Q: A phenylalanine sits on a loop of dUTP diphosphatase, in a site made mostly of loops. How does a 94-residue minibinder meet it?

The target is: MELKAKKFTPDAILPEYKTTGSAGADLCANETVVVKPGQATLIKLGIGFDIPKNHMMLLALRSSTPRKKGLFIPNGMGIIDSDYKGEFMLLVAPLGNEEVVVEKGERIAQTILVPCKHIVNADVEITKIVEVAELEESERGEGGFGSTGK

The starting binder is: GSVAEAEEKLLKGSIRFVSKRYNKMKKTEKEIEGLSKKEKKKKIEAFEAEAAKNFKKFKKEYGKAIKLAPAYAARIMSVIIEKVDMFLEALAES

Modelled complex:
Amino acid sequence: MELKAKKFTPDAILPEYKTTGSAGADLCANETVVVKPGQATLIKLGIGFDIPKNHMMLLALRSSTPRKKGLFIPNGMGIIDSDYKGEFMLLVAPLGNEEVVVEKGERIAQTILVPCKHIVNADVEITKIVEVAELEESERGEGGFGSTGK
Amino acid sequence: GSVAEAEEKLLKGSIRFVSKRYNKMKKTEKEIEGLSKKEKKKKIEAFEAEAAKNFKKFKKEYGKAIKLAPAYAARIMSVIIEKVDMFLEALAES
């Protein structure tokens, strides 16, 4: 199955999977942007997709970006619904106190096509919710950070 | 009190929290330089304990915004947890 992509400018860089085992396709910044401390900044990626029904696309930083550029996504991964036909944009903020420059053409993000269970047609299996008295133990438990214990 | 206002407040809170913890991590890196293994462990545990206190305060301070935008708040809090874990790993490796 082919994933249809649109360039929002003639010089936008079409994403590609680097290997047959790649979970996602790399996306490039489509503009040079100064990311200022203390605020969130949107970076245009120059690409949009015809996302298949019953799917969504995740948008994340490349794994090396936080350490190399000192950036993070302050509201988590982008979650892009199948009815969104606009340009993909990455929301970032600096980890530290200094401005970060992202250059046009720089590979900064990755996107992953994921099946979505929010379904409204007759051919869709409904995920059944069942009540349990107790949840199974995990290493993380209810704690989150500061209480990982490991 | 709109959902949009709650989301903006949580987003700004995330940026402030993470930046504050990052700056503390950088300070802690310098403080542990040259310390014994025992004293280094103490400093890292203190960083972790302080982060836990700050997160508890975050949940309290942003309680109304969390109630108004619970799915968004869950995303925000997962980001905070992930970044603090990353900072702890960086300290352990230094």

A: With helices 1 and 3, which lie against the target's F72 and nearby P74, N75 and L95. At the edges, binder N23 hydrogen-bonds to target N97, and binder E93 forms a salt bridge with target R67. Every structure and outcome here is computed, not measured.

Q: What does V79M do in binder helix 3?

A: Predicted binding is essentially unchanged. Valine rests against target F72, P74 and N75; methionine keeps the first two and trades N75 for G76. The longer nonpolar chain seems to fit without adding much, so the starting binder remains the working design.

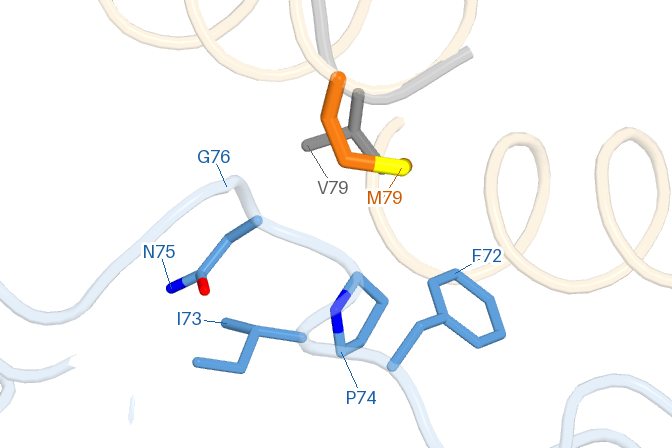
V79M beside target F72, P74, N75 and G76, with the old side chain gray, the new one orange and target residues blue. Each close-up shows one of several predicted models, with close polar atoms joined by dashes; some don't hold up in repeat predictions, and the text doesn't count them.

Q: And F17R, in helix 1?

A: Predicted binding is far weaker, and the model cannot place the binder reliably. F17 has no consistent target contact, so the interface offers no explanation. Its ring may support the binder's own fold in a way a charged chain cannot. F17 stays.

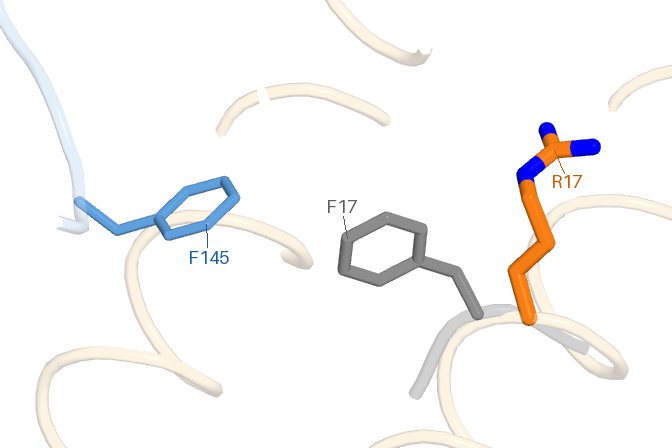
F17R overlaid on the earlier pose, with target F145.

Q: How does K83V fare in helix 3?

A: It is computed to be favorable and enters the working design. Both side chains lie against target F72, but valine plausibly suits that ring better because it brings no charge. Elsewhere, binder V18 gains target L95, while binder L11 and V79 lose target N75, and binder S14 loses its hydrogen bond to the target's P74 backbone.

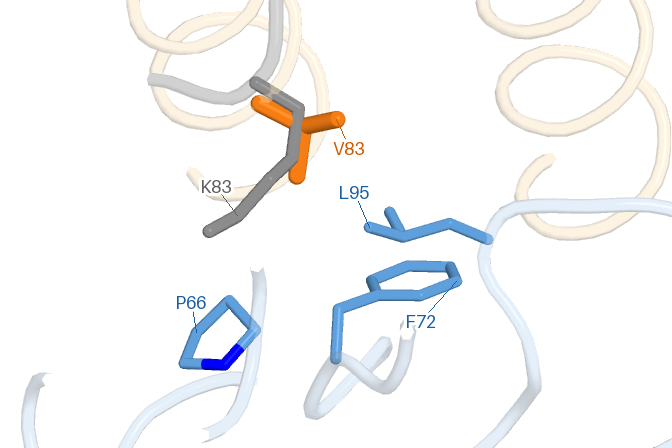
K83V with target P66, F72 and L95.

Q: What about V79D?

A: It is predicted to destabilize the complex severely. Valine's contacts with target F72 and P74 give way to an uncertain binding position. Aspartate probably pays heavily for shedding water against these nonpolar rings, a cost methionine avoids. Valine is kept.

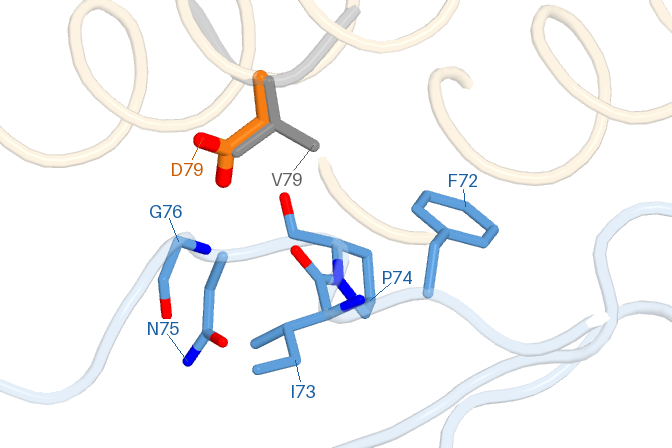
V79D superimposed on the earlier pose, with target F72, P74 and G76.

Q: What happens with F87Y, farther along helix 3?

A: This design is much less likely to bind, by the model, and is dropped. Either ring lies against target L95, and binder E89 even gains a salt bridge to target R67. The contacts do not account for the loss, though the added hydroxyl may be poorly accommodated in nonpolar surroundings.

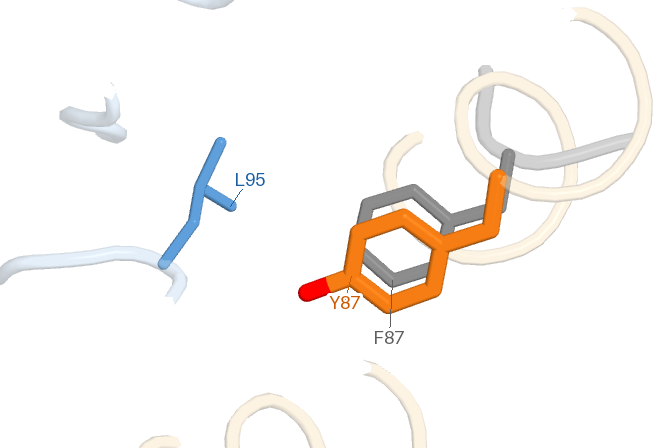
F87Y with target L95.

Q: And A90Y, one turn later?

A: The substitution is computed to be roughly neutral. Alanine only grazes target R67, and tyrosine does no more. Extra bulk at this margin apparently finds little to grip, so A90 remains.

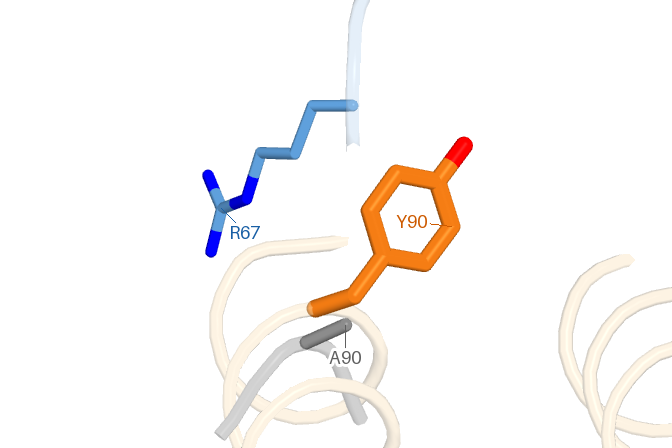
A90Y with target R67.

Q: What does S19R do in helix 1?

A: Predicted binding is stronger, and R19 joins K83V in the working design. Serine at this stage hydrogen-bonds to target N97, and so does arginine. Its longer reach and multiple donors may make that bond easier to form, but the partner is the same and the reason is uncertain.

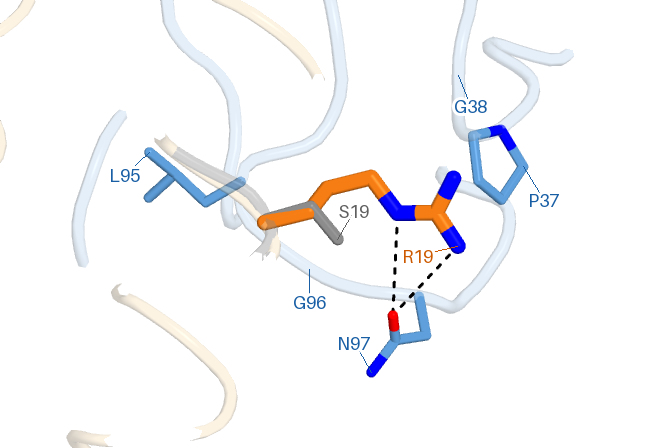
S19R with target L95, G96 and N97, the old binder overlaid on the new pose.

Q: How about R21M, in the same helix?

A: By the model, the design is about as likely to bind as before. Neither side chain holds a contact with the target, which may be why removing the charge matters little. R21 is retained.

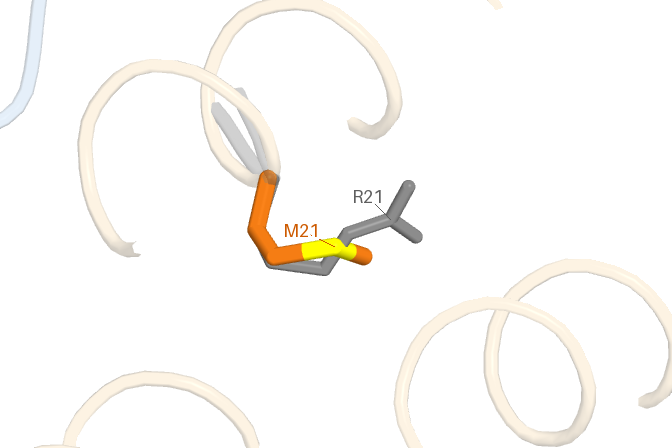
R21M, with no target residue near enough to show.

Q: And L68I, in helix 2?

A: It is predicted to leave the stability of the complex about the same. This exchanges similar nonpolar residues, neither of which engages the target. The working design keeps leucine.

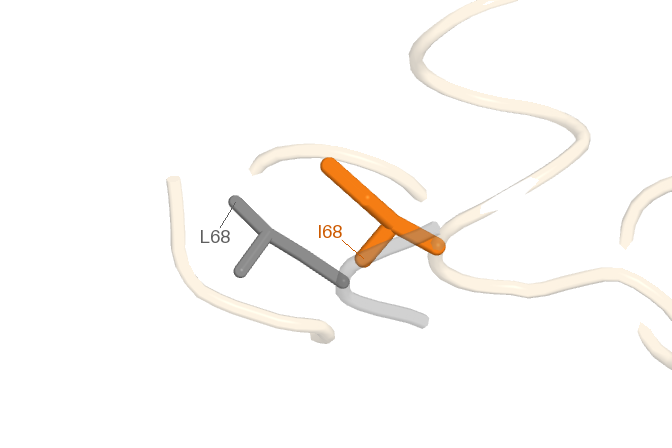
L68I, with no target residue in drawing range.

Q: What comes of S14T in helix 1?

A: Predicted binding hardly moves. Serine now only brushes target P74; threonine brushes both P74 and F72, while binder I76 loses target N75. There seems to be room for one more methyl group, but no clear benefit, so S14 stays.

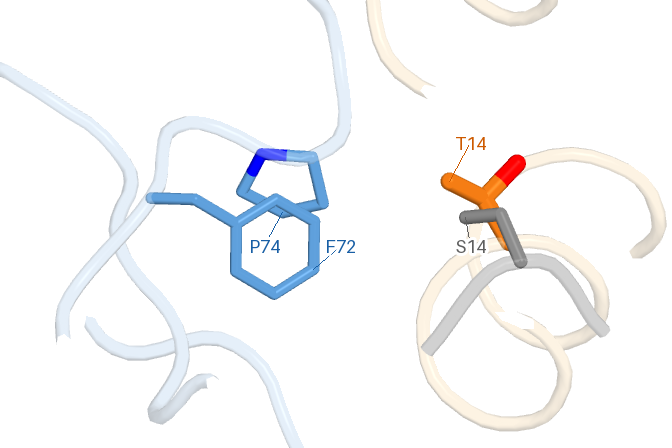
S14T with target F72 and P74.

Q: And Y22V, two turns along?

A: It is computed to be highly unfavorable. Tyrosine lies across target L95 and G96, whereas with valine no dependable arrangement emerges. Glycine leaves the backbone open to a flat ring, and valine is probably too short to cover that surface. Y22 is kept.

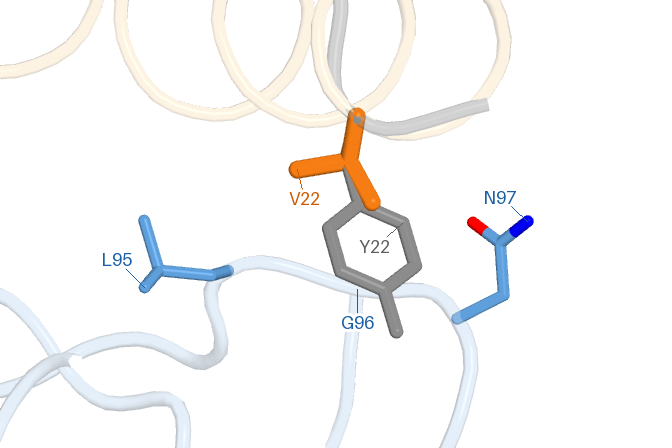
Y22V with target L95, G96 and N97.

Q: What does L11W do, earlier in helix 1?

A: The design is far less likely to bind, by the model, and is set aside. Leucine nestles against target P74 and N75, but the tryptophan variant finds no clear placement. The rigid double ring is probably too large for the space.

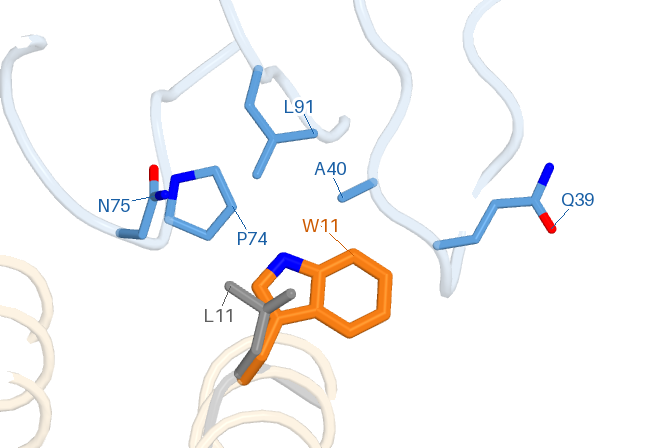
L11W overlaid on the earlier pose, with target A40, P74, N75 and L91.

Q: How does R19Y compare?

A: Predicted binding is much weaker. Arginine hydrogen-bonds to target N97; with tyrosine, the whole docking becomes uncertain. Since serine and arginine both make that bond, the likely problem is a stiff ring that neither tucks in like one nor bends like the other. R19 stays.

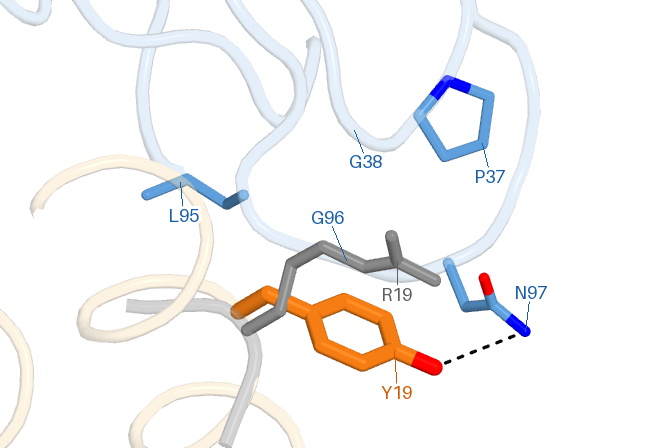
R19Y with target L95, G96 and N97.

Q: And F87M?

A: It is predicted to destabilize the complex, so F87 remains. Methionine fails to maintain phenylalanine's contact with target L95, and binder V83 loses L95 as well. Taken with the tyrosine result, this suggests a need for a ring that is wholly nonpolar.

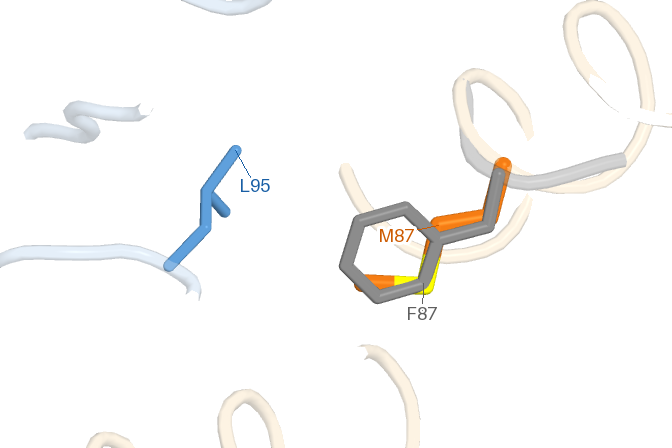
F87M with target L95.

Q: What about V79A?

A: It is computed to be about neutral, and valine is retained. Firm contact with target F72 and P74 becomes light contact with I73, P74 and G76. With alanine and methionine tolerated but aspartate not, nonpolar character seems to matter more here than size.

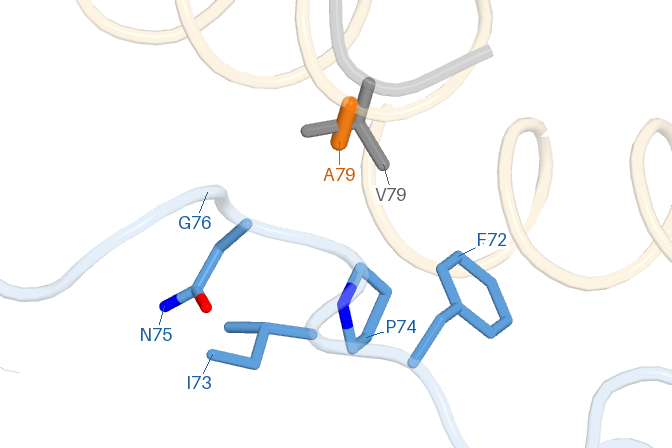
V79A with target F72, I73, P74 and G76.

Q: What happens with I15N in helix 1?

A: Predicted binding is drastically weaker. Isoleucine fits among target G38, Q39, A40, P74 and A93, while the asparagine variant has no trustworthy position on the target. A polar amide probably replaces that snug packing poorly and lacks hydrogen-bond partners there. I15 stays.

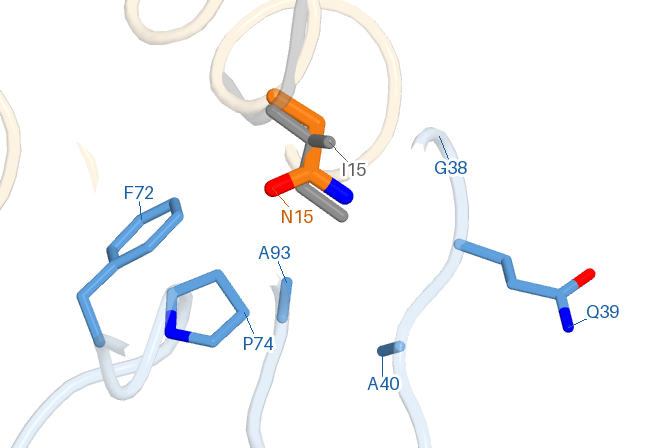
I15N superimposed on the earlier pose, with target G38, Q39, A40, P74 and A93.

Q: And M77K, in the binder's helix 3?

A: It is predicted to stabilize the complex and is carried into the working design. Neither methionine nor lysine has a lasting target contact, so the interface does not explain this. An indirect effect on the binder's helix or surface charge is possible.

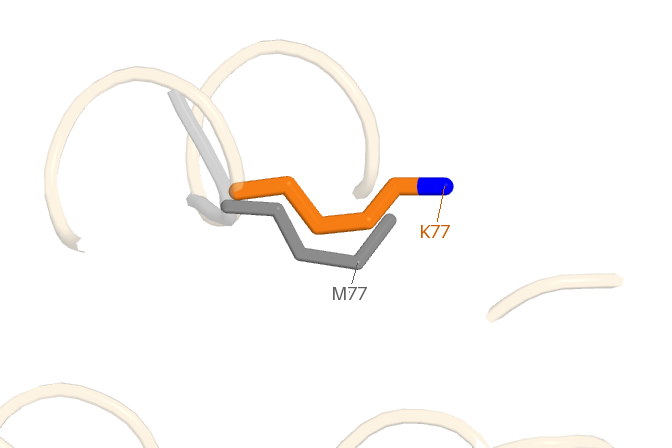
Binder substitution M77K, with no target residue close enough to draw.

Q: What does S14Y do?

A: The substitution is computed to be strongly unfavorable and is discarded. Serine at this point lightly touches target F72 and P74; with tyrosine, the model no longer settles on a binding position. A gap that admits serine or threonine is probably too narrow for a ring.

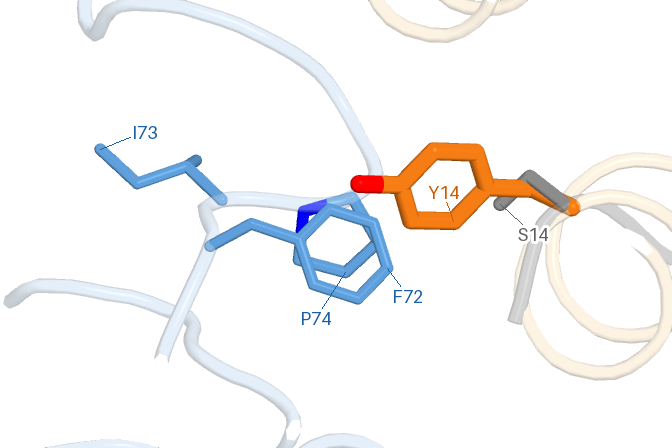
S14Y overlaid on the earlier pose, with target F72, I73 and P74.

Q: Which design comes out best overall?

A: The one carrying S19R+M77K+K83V. Its predicted binding is far stronger than the starting binder's, and its interface is modelled with confidence.

Its sequence is: GSVAEAEEKLLKGSIRFVRKRYNKMKKTEKEIEGLSKKEKKKKIEAFEAEAAKNFKKFKKEYGKAIKLAPAYAARIKSVIIEVVDMFLEALAES

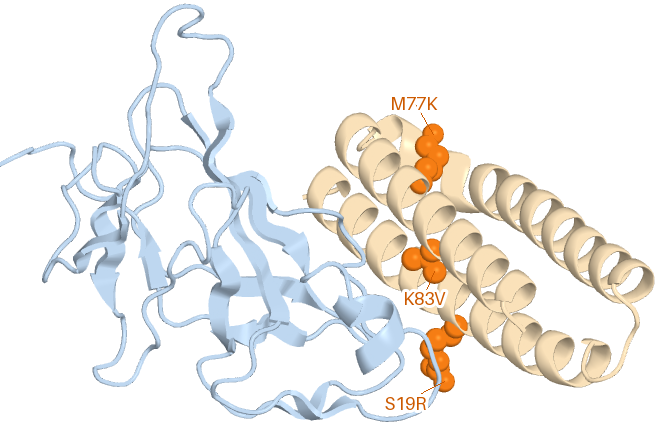
The final complex, with the target pale blue, the binder pale orange and side chains that differ from the start as orange spheres.

Q: What does this target want from a binder?

A: The predictions favor nonpolar cover for the target's F72, P74 and L95. On binder helix 1, that means a moderately sized aliphatic L11 against target P74, N75 and L91, a nonpolar I15 between the target's loops, and the ring of Y22 over target L95 and G96. On helix 3, it means a nonpolar residue at 79, valine over lysine at 83, and phenylalanine at 87.

Around that core, the predictions favor arginine at binder 19, bonding to target N97, and a small residue at 14. Away from direct contact, they favor binder F17 and K77. Other contacts are present but untested by substitution: binder V18 on target F72 and L95, binder N23 with target N97, binder Y72, R75 and I76 along the target's N75 loop, binder M86 on target P66, R67 and L95, and binder E93 with target R67.

The modelled risks on the binder are large rings at 11, 14 or 19, a polar amide at 15, a charge at 17, a negative charge at 79, a short side chain at 22, and either adding a hydroxyl to the ring at 87 or removing that ring.